# A helical minibinder on the strand face of a MoaD/ThiS family protein

The binder covered a largely hydrophobic surface formed by strands and neighbouring loops of its target, a MoaD/ThiS family protein from Thermodesulfobacteriota. All structures and binding effects described here came from computation rather than measurement.

Target sequence: MVKLNFKLTERGEVEIPLSEPQCLQTVLDRYNAEKGIDAGGYIAVCRGKVVPGDQLVHDGDEIDIFPAISGG

Starting 90-residue minibinder: HVRIKRSHAKDIIDLLQVIEPEHIEALHNLRLIFMRMGLDEKVRIAERAIRLAEDYYYGGAADIGYPELKRKHDEIIEEIKEAIENYAEN

Folding the sequences together gives this model.
């Protein structure tokens, strides 16, 4: 399970199943597609550091997501 | 007209503490976040941080050196932080 904390929105805390390490962007793209959410820019923070979309996320990771509105 | 919830202001301030000058994509997304929230003054301040970083990393202004880049970046970040704190207190 990877835990995503969506900040600045009402989505809040989400846990996503993870069978193997995946890029953060892949995990977010899957979640957004499942929820019908338009993708947009974001800032991701993990362990007090800004991390890029190609950062591998592992089971047990917790990541703060600061979404920007798509189309902006 | 747009107001910042106290919890959102705290989250933004915490985010500002971890953004570094080299995080250019994050700076662009910070600008978009402020646009989404209707914080026009903070958008303009974020644009100054972007310009500073892009001038240094892409624009040939690297002769100032990283310590001066970091100092200027931190001044801009502090300006954003103070503006958010003042806005959120009402």
């Amino acid at each position: 399970m990877v835990k995503l904390n969506f900040k600045l929105t009402e989505r809040g805390e989400v846990e996503i199943p993870l069978s193997e390490p995946q890029c953060l962007q892949t995990v977010l793209d899957r979640y957004n597609a499942e929820k019908g959410i338009d993708a947009g820019g974001y800032i991701a923070v993990c362990r007090g550091k800004v991390v890029p979309g190609d950062q591998l996320v592992h089971d047990g990771d917790e990541i703060d997501i600061f979404p920007a509105i798509s189309g902006g | 007209h747009v107001r910042i919830k106290r919890s959102h202001a705290k989250d933004i301030i915490d985010l500002l503490q971890v953004i570094e000058p080299e995080h250019i994509e994050a700076l662009h997304n910070l600008r978009l976040i402020f646009m989404r929230m209707g914080l026009d003054e903070k958008v303009r301040i974020a644009e100054r941080a972007i310009r500073l970083a892009e001038d240094y990393y892409y624009g040939g202004a690297a002769d100032i050196g990283y310590p001066e880049l970091k100092r200027k970046h931190d001044e801009i970040i502090e300006e954003i932080k103070e503006a958010i704190e003042n806005y959120a207190e009402n």

On the target, the strands contributed Gly41, Tyr42, Ile43, Val45 and Phe66 through Ile69, while the loops supplied Lys7 through Glu10, Gly48 and Val50. The binder met this surface with helices 1 and 2 and the loop between them. Each variant carried two binder substitutions and was compared with the baseline, the best design up to that point.

## The two helices and their connecting loop

Asp11→Leu in helix 1 with Ile33→Arg in helix 2 was predicted to be strongly deleterious. No reliable pose emerged. Asp11 had only grazed the target, whereas Ile33 had rested against target Leu8, Ile43, Phe66 and Ala68, a nonpolar patch probably ill suited to a charge.

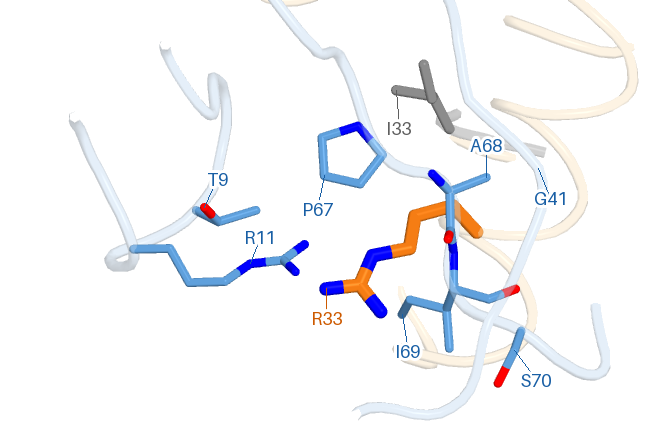
Ile33→Arg overlaid on the baseline pose near target Pro67, Ala68 and Ile69, with the old side chain gray, the new one orange and target residues blue. Only one of the repeated predictions is pictured each time, with dashes for its possible hydrogen bonds; the description keeps to bonds found in a majority of the models.

With His23→Asn in the connecting loop and Glu75→Lys in helix 4, predicted binding was essentially unchanged. The smaller Asn kept little of the histidine's packing against target Val50, suggesting that this contact mattered little. Position 75 had no lasting target contact with either charge.

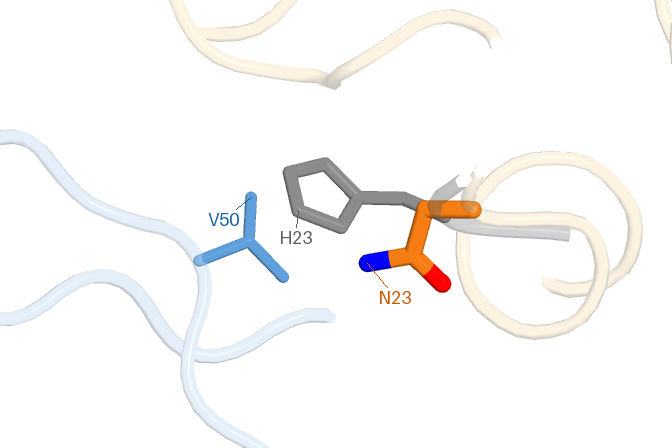
His23→Asn beside target Val50.

The pairing of Ile12→Leu in helix 1 and Arg36→Met in helix 2 was predicted to be neutral. Leu12 preserved the hydrophobic contact with target Leu8. Met36 gave up the arginine's hydrogen bonds to the backbone of target Leu8 and Pro67 and its packing on Ile69. It lay against Ala68 and Ser70 instead, which may have compensated.

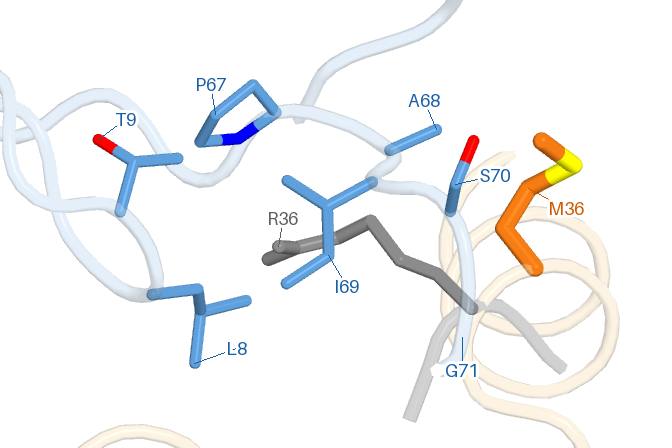
Arg36→Met with target Leu8, Pro67, Ala68, Ile69 and Ser70.

A variant carrying Val18→Asn in helix 1 and Ile33→Leu ranked far lower. Val18 had covered target Val45 and Gly48, but the polar Asn reached only Gly48. Leu33 retained only target Leu8, losing Ile43, Phe66 and Ala68. Both losses of nonpolar packing may have contributed.

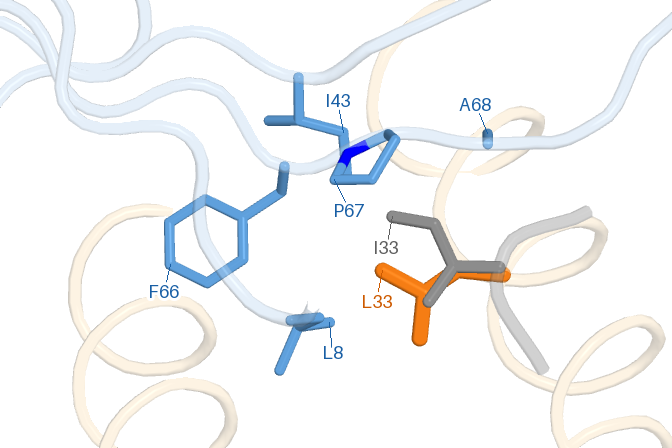
Ile33→Leu among target Leu8, Ile43, Phe66 and Ala68.

His8→Phe and Leu15→Asn, both in helix 1, sharply reduced predicted binding. The complex could not be modelled with confidence. His8 had leaned on target Leu8, and Leu15 on target Ile43 and Phe66, where an amide would probably struggle to find hydrogen-bond partners.

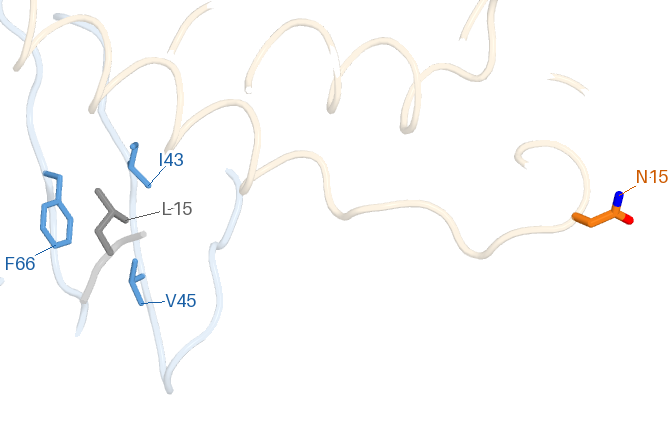
Leu15→Asn superimposed on the baseline pose by target Ile43, Val45 and Phe66.

Ile19→Met in the loop, together with Leu30→Phe in helix 2, was predicted to bind worse. Ile19 had brushed target Ile43 and Val50, and Met19 brushed only Val50. Phe30 turned a marginal contact with target Ile43 into real packing, but binder Ile33 lost target Phe66. The larger ring may have disturbed its neighbour's fit.

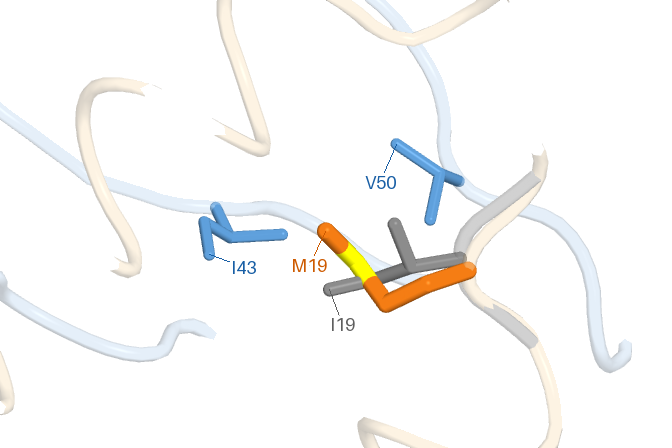
Ile19→Met near target Ile43 and Val50.

## The strand edge and the Lys7–Leu8 loop

Predicted binding was reduced by Asp11→Glu combined with Asn29→Phe in helix 2. Glu11 reached target Lys7 and hydrogen-bonded to the Leu8 backbone. Asn29 had packed along target Gly41, Tyr42 and Ile43, with a hydrogen bond to the Tyr42 backbone. Phe29 lost that bond and settled against target Leu8, Ile43, Phe66, Pro67 and Ile69. The pose shifted, parting binder Leu15 from target Ile43 and binder Ile33 from target Phe66 and Ala68, so the ring's new packing apparently came at the expense of existing contacts.

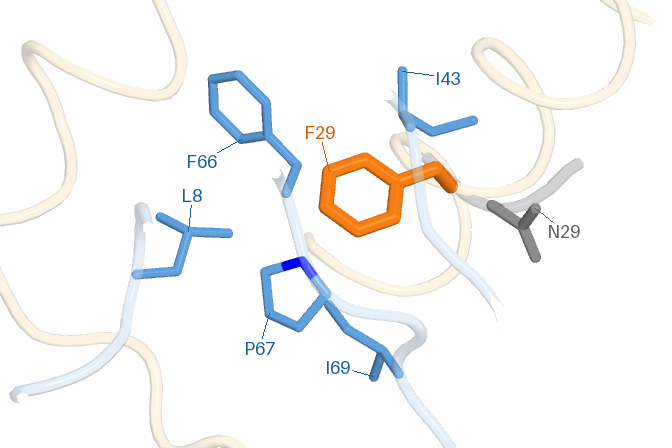
Asn29→Phe with target Leu8, Ile43, Phe66, Pro67 and Ile69, the old binder overlaid on the new pose.

Asn29→Asp plus Ile33→Val also ranked lower. Asp29 stayed against target Tyr42 and Ile43 but lost the backbone hydrogen bond, plausibly because a carboxylate lacks the amide's donor group. The shorter Val33 reached only target Ala68. Binder Arg36 gained packing on target Pro67 and Ala68, while binder Ala26 lost target Ile43.

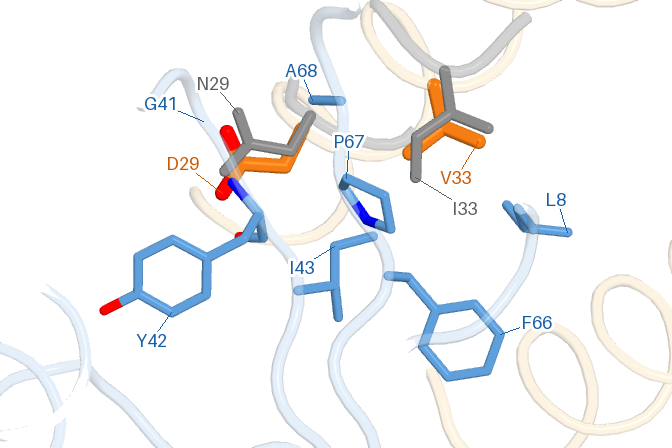
Ile33→Val and Asn29→Asp with target Tyr42, Ile43, Phe66 and Ala68.

The variant with Ile19→Trp and Arg36→Tyr was predicted to bind much worse. It yielded no dependable pose. Either ring may have been hard to accommodate, one replacing a side chain that just skimmed the target, the other a flexible arginine bonded to the target backbone.

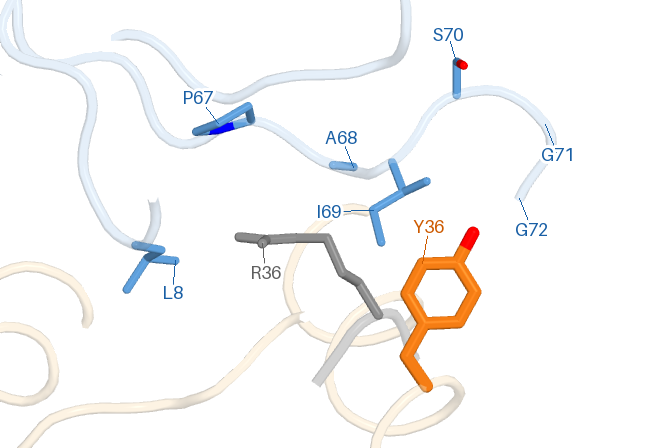
Arg36→Tyr placed on the baseline pose near target Leu8 and Pro67 through Ser70.

Asp11→Glu with Asp63→Tyr, in a binder loop, was predicted to be beneficial. Where Asp11 had only skimmed target Lys7, Leu8 and Phe66, the longer Glu again packed on Lys7 and hydrogen-bonded to the Leu8 backbone. Binder Arg36 also gained target Ala68. Position 63 made no sustained target contact before or after, so the reach of Glu11 was the likelier explanation, though it was not tested alone. This variant became the baseline.

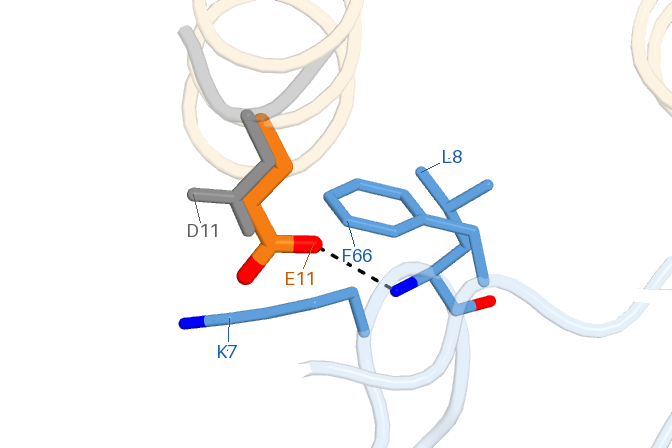
Asp11→Glu with target Lys7, Leu8 and Phe66.

On the new baseline, Glu11→Arg and Ile12→Gln greatly reduced predicted binding. The binder had no well-defined placement. Arg put a positive charge where Glu had met target Lys7, and Gln made a hydrophobic partner of target Leu8 polar. Either could have been responsible.

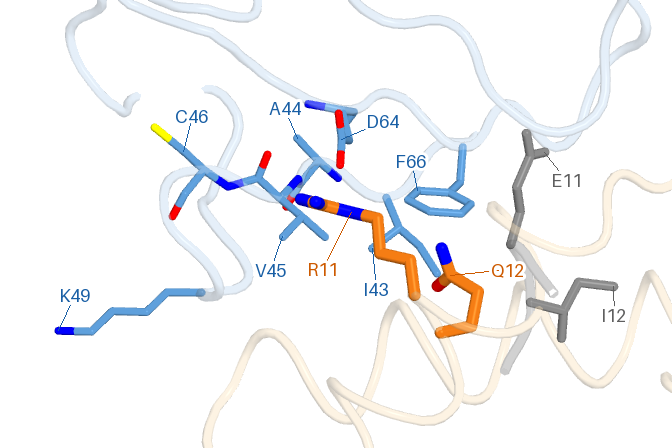
Glu11→Arg and Ile12→Gln overlaid on the baseline pose, with target Ile43, Val45, Asp64 and Phe66.

Glu11→Ile alongside Asn29→Trp ranked far lower. No trustworthy pose was found. The substitutions removed the side chains that had hydrogen-bonded to the backbone of target Leu8 and Tyr42, and Trp was probably too bulky for the space Asn had occupied.

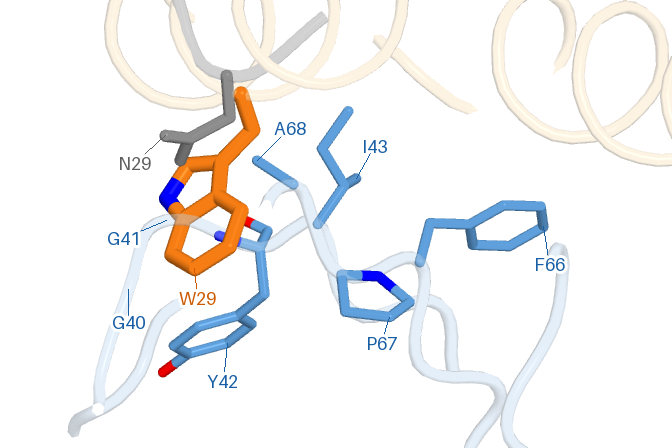
Asn29→Trp set on the baseline pose near target Gly41, Tyr42, Ile43 and Phe66.

## The Ile43–Phe66 patch and its rim

The reversion Glu11→Asp, paired with Leu15→Gln, was predicted to be highly deleterious. The binding mode became uncertain. Since the starting design had docked with Asp11, suspicion fell more on Gln15, which offered a polar group to the hydrophobic Ile43 and Phe66 of the target.

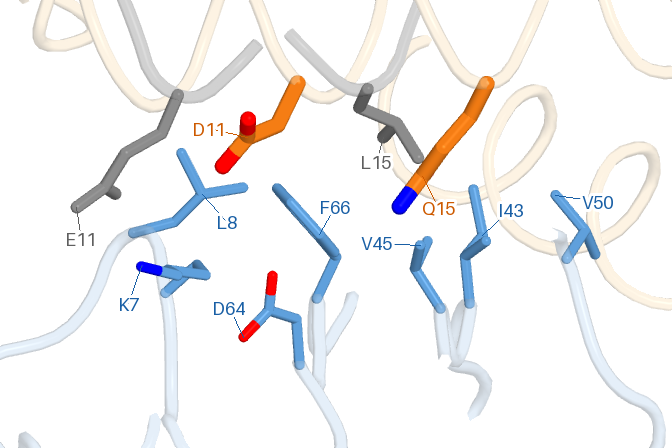
Glu11→Asp and Leu15→Gln superimposed on the baseline pose by target Lys7, Leu8, Ile43 and Phe66.

When Glu11→Asp was combined with His23→Phe, predicted binding fell steeply. There was no convincing pose to inspect. Shortening position 11 probably cost the bond to target Leu8, and Phe may have fitted poorly beside target Val50, but the earlier contacts did not explain so large a drop.

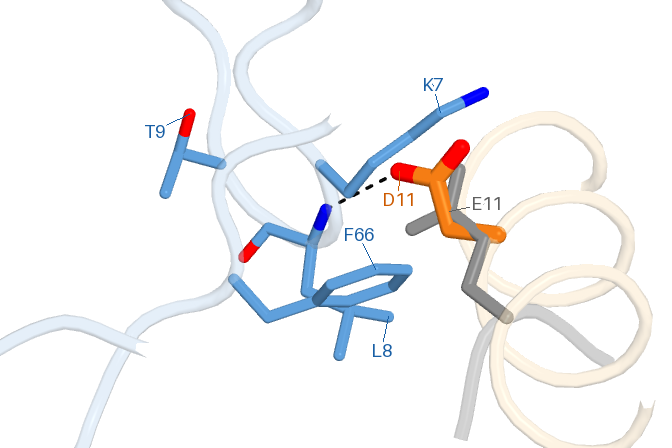
Glu11→Asp near target Lys7, Leu8, Thr9 and Phe66.

Leu15→Phe with Asn29→Phe was predicted to bind far worse. This variant also lacked a reliable pose. Both original residues had touched target Ile43, so two rings may have crowded the same patch, and Phe29 could not replace the amide's bond to target Tyr42.

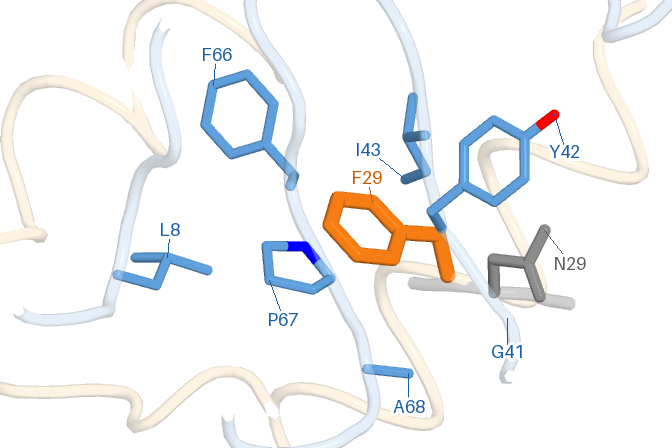
Asn29→Phe placed on the baseline pose among target Gly41, Tyr42, Ile43 and Phe66.

Asn29→Gln and Ile33→Glu together ranked much lower. Their position on the target was unresolved. Gln kept the amide but lengthened its reach, perhaps misaligning it with target Tyr42, while Glu brought a charge to the nonpolar surface around target Phe66 and Ala68.

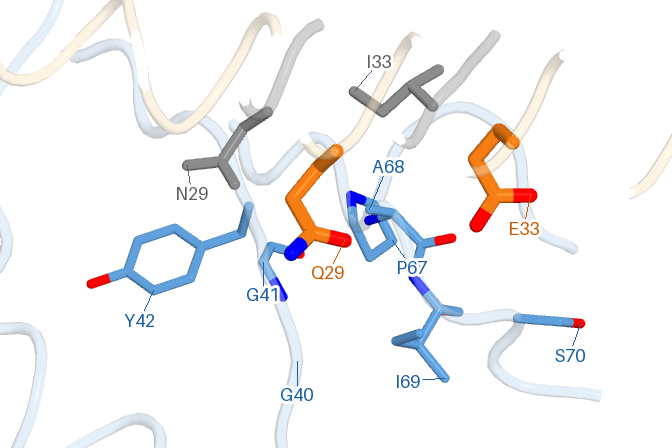
Asn29→Gln and Ile33→Glu overlaid on the baseline pose near target Gly41, Tyr42, Pro67 and Ala68.

## The periphery and the end of helix 2

His8→Asp with Ile12→Leu left predicted binding about the same. Both new residues still packed on target Leu8, although binder Ile33 lost that residue and binder Arg36 lost target Ala68. The edge of the interface appeared to accept some variation.

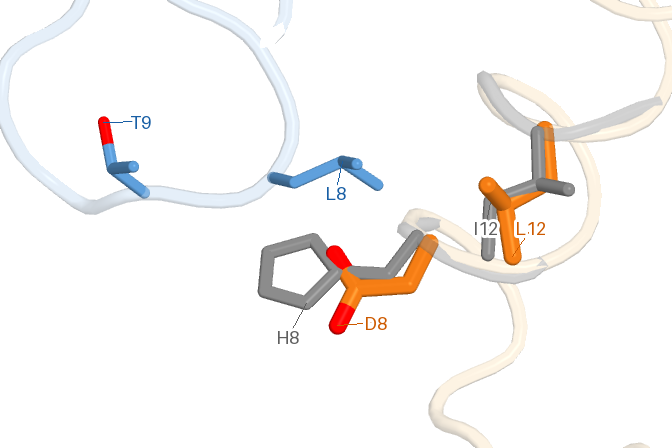
His8→Asp and Ile12→Leu beside target Leu8 and Thr9.

Glu22→Arg in the connecting loop and Lys42→Ala in helix 3 greatly improved predicted binding. Neither binder position had a persistent target contact before or after. Elsewhere, binder Leu30 gained packing on target Ile43 and binder Ile33 lost target Leu8. These changes did not account for the size of the gain, which may have reflected altered charge or helix packing. Both substitutions were carried into the baseline.

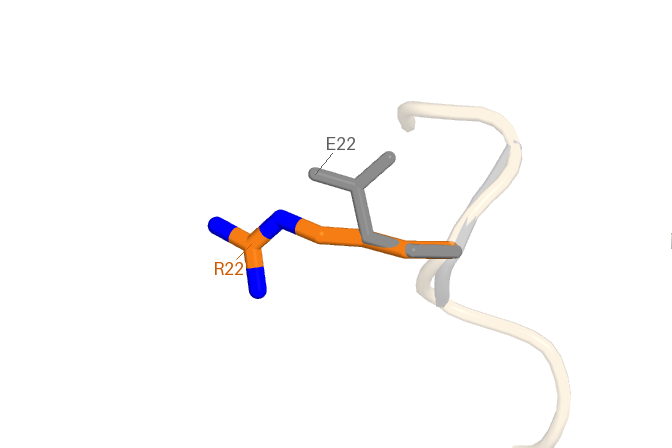
Glu22→Arg, with no target residue near enough to be drawn.

Ile33→Leu plus Arg36→Gln was predicted to be strongly deleterious. In this baseline, Ile33 had covered target Ile43, Phe66, Pro67 and Ala68, but Leu33 again touched only Leu8, suggesting that branching mattered as well as hydrophobicity. Gln36 stayed against target Ile69 but lost the arginine's hydrogen bonds to the Pro67 and Ala68 backbone.

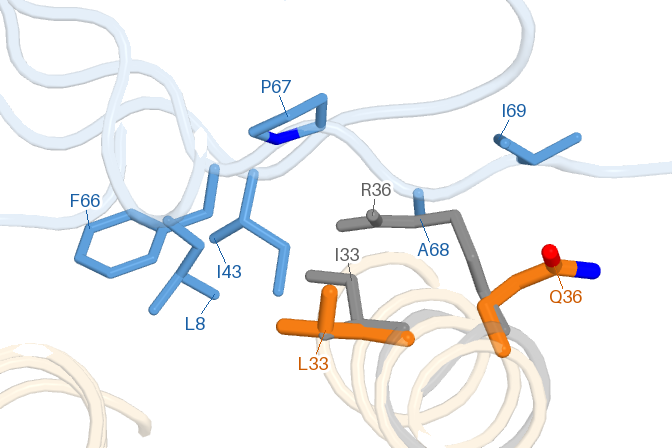
Ile33→Leu and Arg36→Gln with target Leu8, Ile43 and Phe66 through Ile69.

## The assembled interface

The best design carried Asp11→Glu, Glu22→Arg, Lys42→Ala and Asp63→Tyr. It was predicted to bind far better than the start, with a confidently modelled interface that included a salt bridge from binder Lys5 to target Glu10.

Final sequence: HVRIKRSHAKEIIDLLQVIEPRHIEALHNLRLIFMRMGLDEAVRIAERAIRLAEDYYYGGAAYIGYPELKRKHDEIIEEIKEAIENYAEN

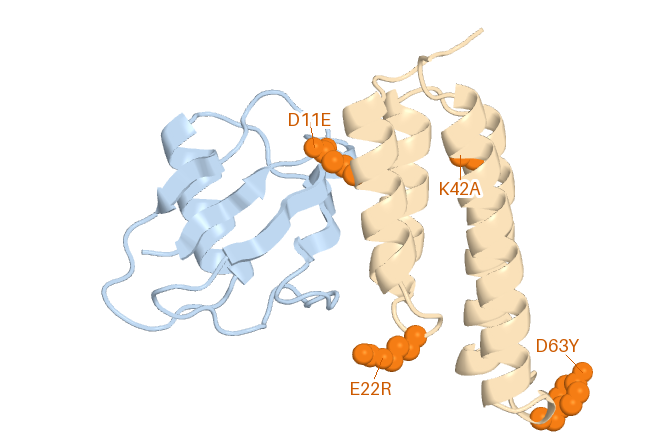
The final complex, with the target pale blue, the binder pale orange and side chains that differ from the start as orange spheres.

## What the target surface asked of a binder

The predictions favored aliphatic side chains of the right shape over the target's Ile43–Phe66 patch: binder Leu15 and Ile33, flanked by Ala26 and Leu30, with Val18 covering target Val45. Around this core they favored polar groups that reached the target backbone, namely Glu11 to Leu8, Asn29 to Tyr42 and Arg36 to Pro67 and Ala68. Met was tolerated at binder position 36, as were Asp at 8, Leu at 12 and Asn at 23.

Every variant that altered binder position 15, 29 or 33 ranked lower, although the paired substitutions left individual effects uncertain. The predictions argued against polar or charged groups on the hydrophobic patch, against exchanging Ile33 even for Leu or Val, and against adding aromatic bulk at the interface. They also favored keeping the binder's Arg22 and Ala42 pair, whose large computed benefit came without steady contact with the target.